Design review of an antibody Fv against a Pseudochrobactrum Lrp family regulator

The target was this sequence from a DNA-binding Lrp family transcriptional regulator: MKPVFLQIQCKPGTTYDVAKTLYEREIASELYSTSGEYDLLAKIYIQEGDDIGKFINDNVHDIPHIIRSLTTLTFKAF

The starting Fv was: VH: QVQLVQSGAEVKKPGASVKVSCKASGYTFTIGSIHWVRQAPGQGLEWMGRIIVFINLRKYAPRLQDRVTMTRDTSTSTVYMELSSLRSEDTAVYYCARGGSSREGYWGQGTTVTVSS VL: DVVMTQSPLSLPVTLGQPASISCKSSQSLVFMDRGNALNWFQQRPGQSPRRLIYWASDRSSGVPDRFSGSGSGTDFTLKISRVEAEDVGVYYCMQHLQLPFTFGQGTRLEIK

Binder residues carry H: for the heavy chain or L: for the light chain, target residues have no prefix, and numbering is sequential along each chain. All structures and effects on binding were computed, not measured.

The site ran from a helical face bearing Y16, A19, K20, Y23 and E24, covered mainly by the light chain, into a loop at E26, held by H:S33, H:H35 and H:R50. CDR-H2 met a patch formed by M1, Y45, I46, D50 and F55, while CDR-H1 reached N59. Each mutant was made from, and compared with, the best design so far.

1. F to Y at position H:54 was predicted to be neutral and was not kept. The phenylalanine had rested against I46, D50 and F55. Tyrosine added a hydrogen bond to D50 but gave up I46, apparently an even trade.

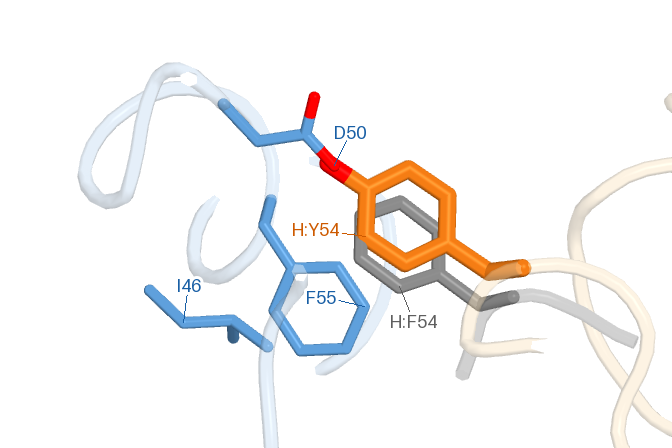
F to Y at H:54, with the old side chain gray, the new one orange, and target I46, D50 and F55 blue. In every panel, a dashed line is a polar contact in that particular model; the discussion ignores those that don't recur across predictions.

2. I to K at position H:31, with I to S at H:55, was predicted to be beneficial, and both were carried forward. Where H:I31 had touched N59, lysine hydrogen-bonded to the D58 backbone and formed a salt bridge with D62, suiting this acidic edge. H:I55 had leaned on M1 and Y45, whereas serine only grazed Y45 and Q47.

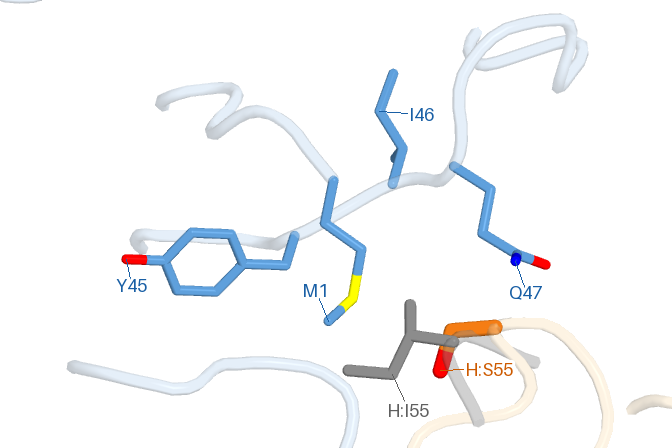
I to S at H:55, beside target M1, Y45, I46 and Q47.

3. S to A at position H:33 left predicted binding about the same, so serine stayed. Alanine lost the hydrogen bond to E26 but still lay against it, suggesting that the hydroxyl was dispensable.

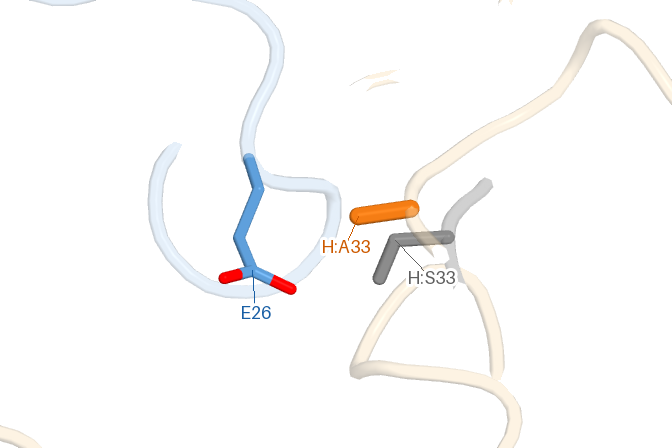
S to A at H:33, with target E26.

4. With G to L at position H:100, the mutant was predicted to bind more tightly and became the best design so far. Glycine had skimmed E24 and E26, and leucine made no consistent contact, so the benefit was probably indirect. The H:S33 hydrogen bond moved from the side chain of E26 to its backbone, and H:S101 gained one to E26.

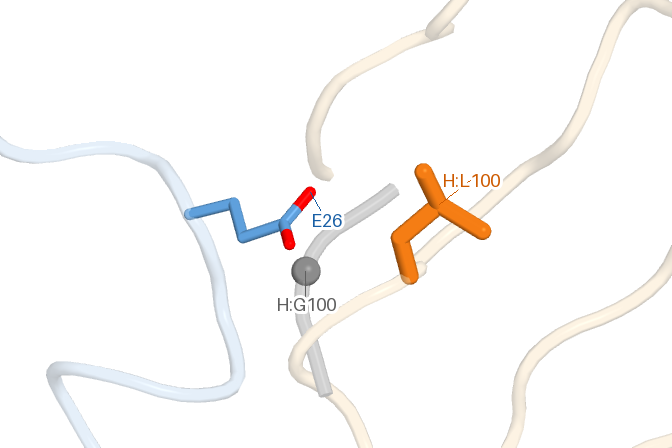
G to L at H:100 near target E26, with the old binder overlaid on the new pose.

5. R to K at position H:103 and M to F at L:32 gave an expected stronger binder, and both were retained. Arginine had paired with E24 but sat near the positive K20; lysine only brushed E24, perhaps easing repulsion. Methionine had touched Y16 and A19, while the aromatic ring met T15, Y16 and S33. Neither substitution could be credited alone.

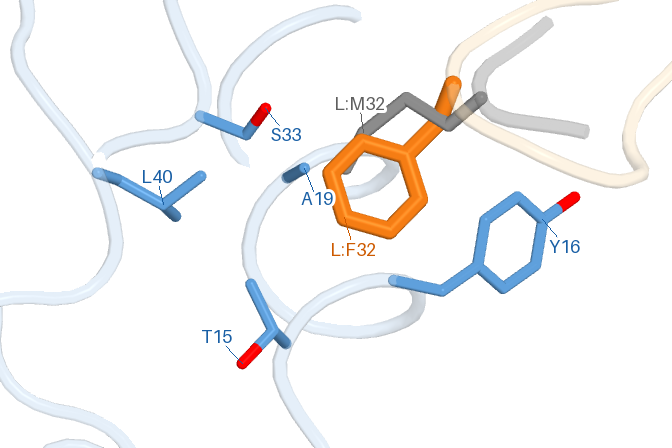
M to F at L:32, among target T15, Y16, A19, S33 and L40.

6. I to N at position H:52, with W to Y at L:55, was predicted to be strongly deleterious. Asparagine exchanged nonpolar contact with I27 for a hydrogen bond to the E26 backbone. Tyrosine preserved tryptophan's contacts with K20 and E24 but missed Y23. Either loss of packing could have been responsible.

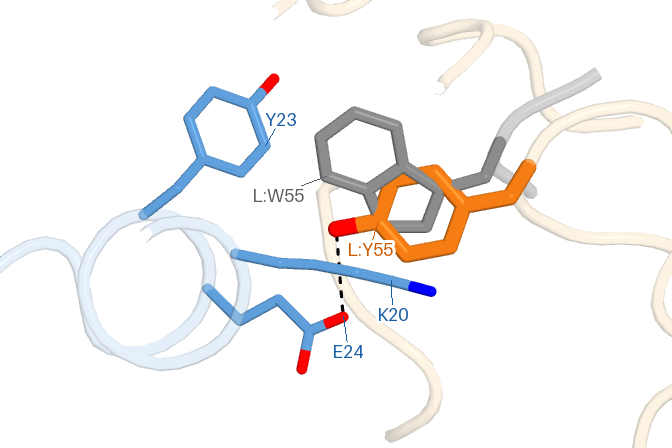
W to Y at L:55, facing target K20, Y23 and E24.

7. After S to I at position H:55, the design was predicted to bind much more weakly. Serine had by now settled against Y45, whereas isoleucine made only glancing contacts, and H:K31 lost N59 while H:I52 lost I27. This isolated reversal suggested that extra bulk here unseated the neighbouring heavy-chain contacts.

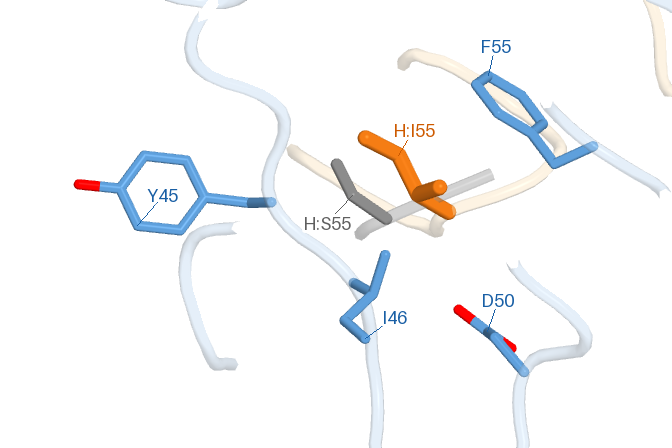
S to I at H:55, with target Y45, I46, D50 and F55.

8. Combining S to L at position H:55 with L to K at H:100 was expected to give a far weaker binder. The new leucine met F55 instead of Y45, and H:S33 lost its bond to the E26 backbone. Lysine, like the leucine it replaced, hardly reached the target, forming no salt bridge with E24 or E26.

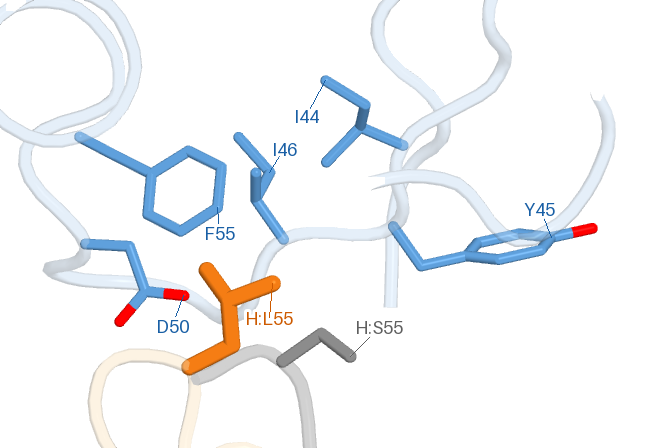
S to L at H:55, beside target I44, Y45, I46, D50 and F55.

9. S to A at position H:33 plus I to F at H:52 was predicted to be neutral, and neither was adopted. Alanine again touched E26 without a hydrogen bond. Phenylalanine left I27 for E26, A28 and S29, a broader contact that may have offset the lost bonds from H:S33 and the H:S101 backbone.

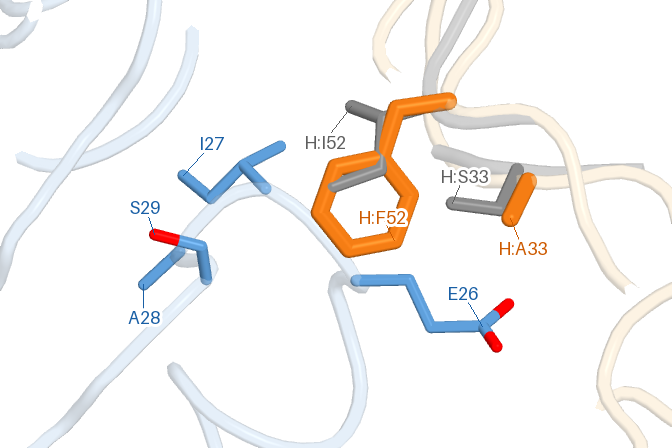
I to F at H:52 and S to A at H:33, along target E26, I27, A28 and S29.

10. The mutant carrying F to Y at position L:32 and W to Y at L:55 was predicted to bind more weakly. L:Y32 kept the same neighbours, T15, Y16 and S33. L:Y55 lost both Y23 and the hydrogen bond to E24, making it the likelier cause, though it was not isolated.

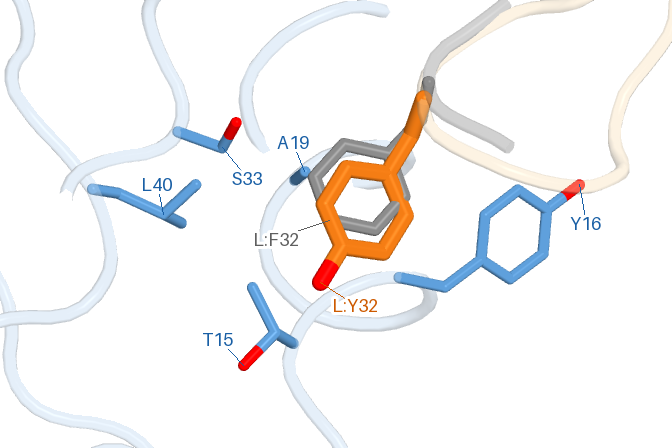
F to Y at L:32, with target T15, Y16, A19, S33 and L40.

11. I to F at position H:52 with F to M at L:32 made little predicted difference, leaving the best design so far in place. H:F52 kept I27 and added E26, A28 and S29, while methionine traded T15 for A19. Both sites appeared to tolerate another hydrophobic residue, although opposing effects could have cancelled.

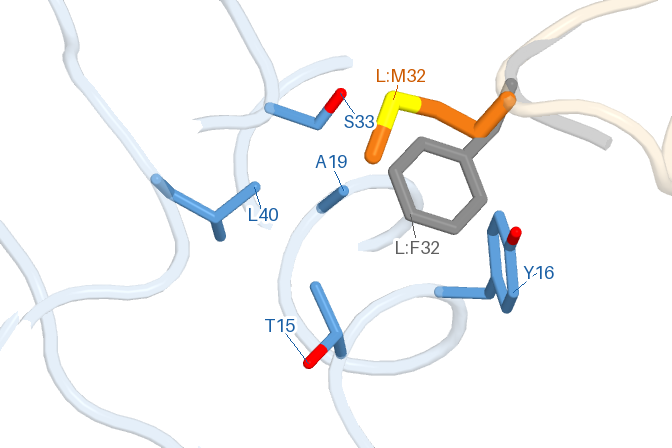
F to M at L:32, among target T15, Y16, A19, S33 and L40.

12. W to S at position L:55 was predicted to be highly deleterious. The indole had spanned K20, Y23 and E24 and hydrogen-bonded to E24. Serine offered only a hydrogen bond to K20, apparently a poor substitute for that broad cover of the helix.

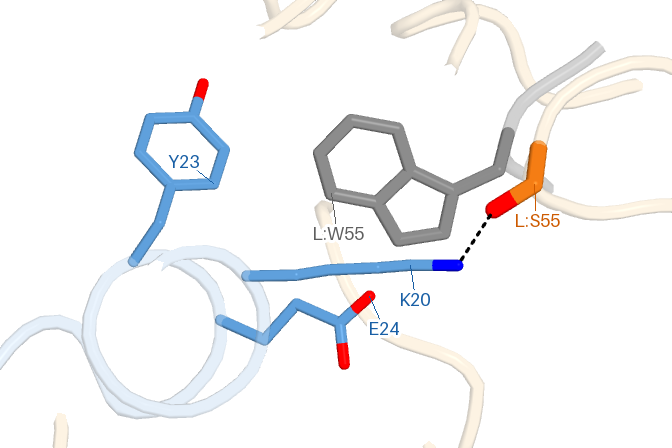
W to S at L:55, facing target K20, Y23 and E24.

13. S to L at position H:55 alone was expected to make a much weaker binder. Leucine left Y45 for I46 and F55 and gained a backbone hydrogen bond to Q47. As with isoleucine in mutant 7, however, heavy-chain contacts with N59, I27 and the E26 backbone disappeared, again suggesting crowding.

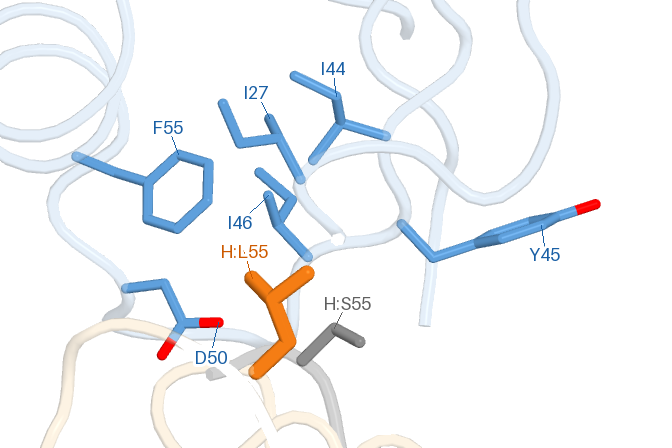
S to L at H:55, with target I27, I44, Y45, I46, D50 and F55.

14. With S to R at position H:55 and F to H at L:32, the Fv was predicted to bind far more weakly. Arginine replaced serine's packing against Y45 with hydrogen bonds to the I27 and Y45 backbones and contact with F55, while H:K31 lost N59. The more polar histidine left T15, Y16 and S33 and scarcely reached target L31. Both substitutions may have contributed.

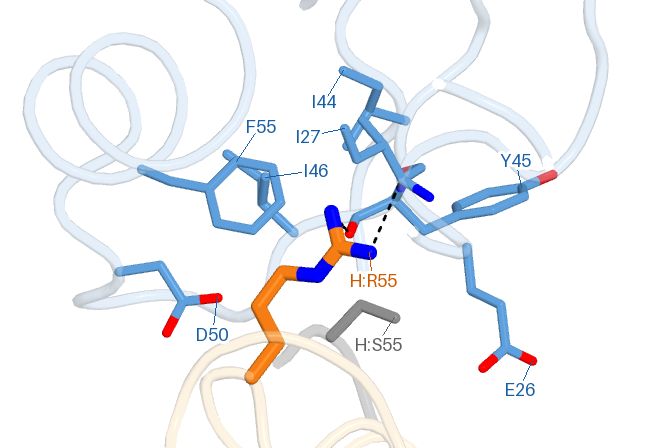
S to R at H:55, among target E26, I27, I44, Y45, I46, D50 and F55.

15. N to G at position H:56 was predicted to be beneficial and was carried forward. Asparagine had only grazed M1 and Q47, and glycine remained marginally near M1. The adjacent H:S55 backbone gained a hydrogen bond to Q47, possibly because glycine let the loop turn more freely.

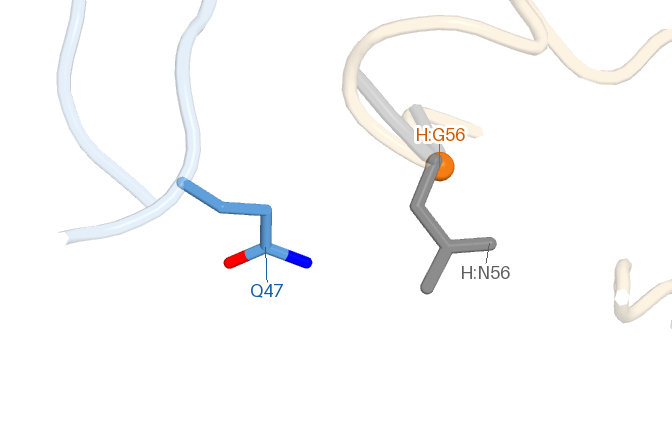
N to G at H:56, near target Q47.

16. G to V at position H:32 produced what was expected to be a much weaker binder. Glycine had lain just within reach of R25, E26 and I27, while valine held no stable contact. H:I52 lost I27, and the backbone bonds from H:S55 to Q47 and H:L100 to E26 vanished, suggesting too little room for a branched side chain.

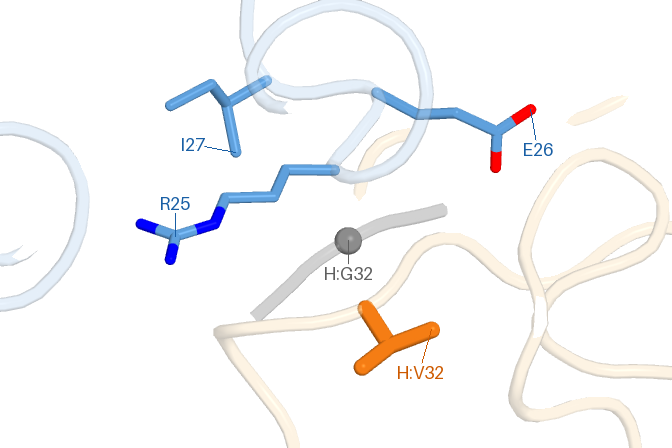
G to V at H:32, beside target R25, E26 and I27.

17. S to I at position H:55 together with G to L at H:99 was predicted to be severely deleterious. Isoleucine kept Y45 and Q47 and added M1, while leucine lost glycine's faint contact with E26. Elsewhere, H:I52 lost I27 and H:F54 lost I46. Given mutant 7, isoleucine might have sufficed, leaving the leucine's effect unresolved.

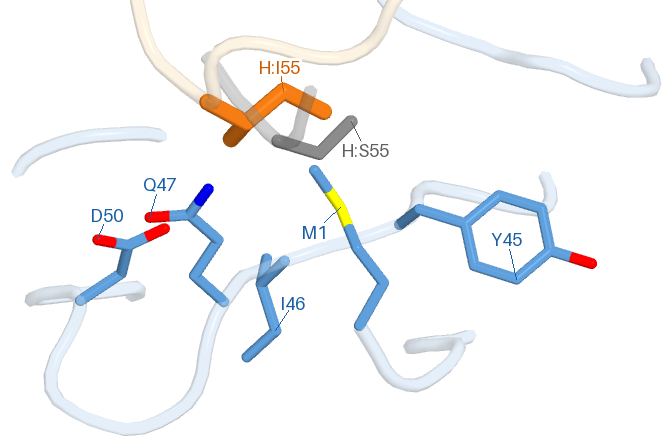
S to I at H:55, with target M1, Y45, I46, Q47 and D50.

18. For F to N at position H:54 with S to T at H:101, weaker binding was predicted. The smaller, polar asparagine retained F55 but lost I46 and D50. Threonine stayed against Y23 without serine's hydrogen bonds to E26. Either loss could have explained the result.

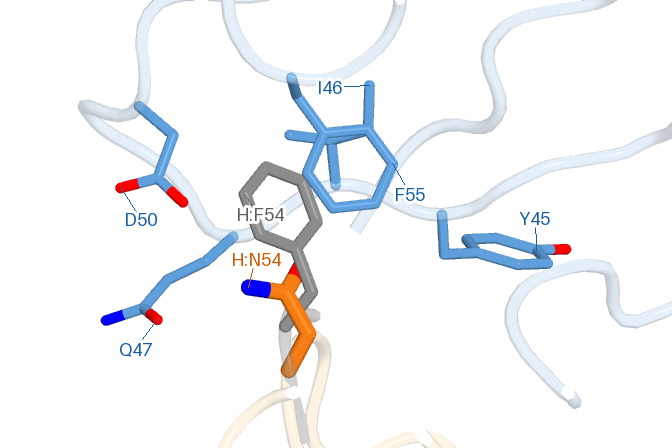
F to N at H:54, beside target Y45, I46, Q47, D50 and F55.

The best design overall was mutant 15, which carried H:K31, H:S55, H:G56, H:L100, H:K103 and L:F32 and was predicted to bind far more tightly than the start.

Its sequence was: VH: QVQLVQSGAEVKKPGASVKVSCKASGYTFTKGSIHWVRQAPGQGLEWMGRIIVFSGLRKYAPRLQDRVTMTRDTSTSTVYMELSSLRSEDTAVYYCARGLSSKEGYWGQGTTVTVSS VL: DVVMTQSPLSLPVTLGQPASISCKSSQSLVFFDRGNALNWFQQRPGQSPRRLIYWASDRSSGVPDRFSGSGSGTDFTLKISRVEAEDVGVYYCMQHLQLPFTFGQGTRLEIK

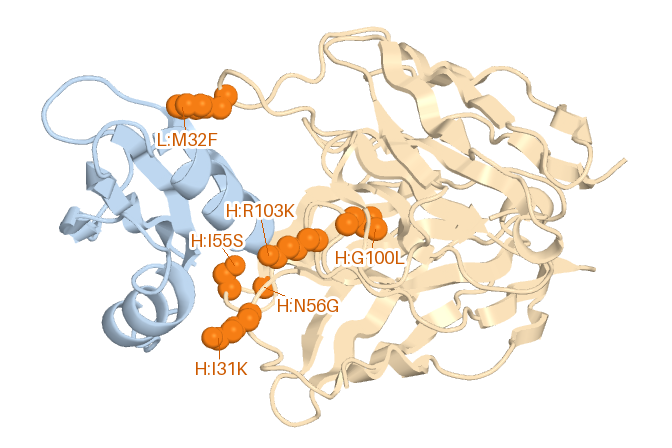
The whole final complex, with the target pale blue, the binder pale orange and side chains differing from the start as orange spheres.

On the target's helical face, the predictions favored broad aromatic cover, above all tryptophan at L:55 across K20, Y23 and E24. L:F31 and L:H96 also held this face but were never varied. Phenylalanine or methionine suited L:32, beside Y16. Around E26, the preferred design supplied hydrogen bonds from H:H35, H:S101 and the H:L100 backbone, with serine or alanine acceptable at H:33 and isoleucine or phenylalanine at H:52.

Near Y45 and F55, the predictions favored an aromatic residue at H:54, followed by a small serine at H:55 and glycine at H:56. Lysine at H:31 fitted the acidic edge near D58, though it was never tested alone. The clearest things to avoid were bulk at H:55, valine in place of H:G32 and a small residue at L:55. Asparagine at H:52 or H:54, threonine at H:101, histidine at L:32 and tyrosine at L:55 also looked unfavorable, but only in paired substitutions.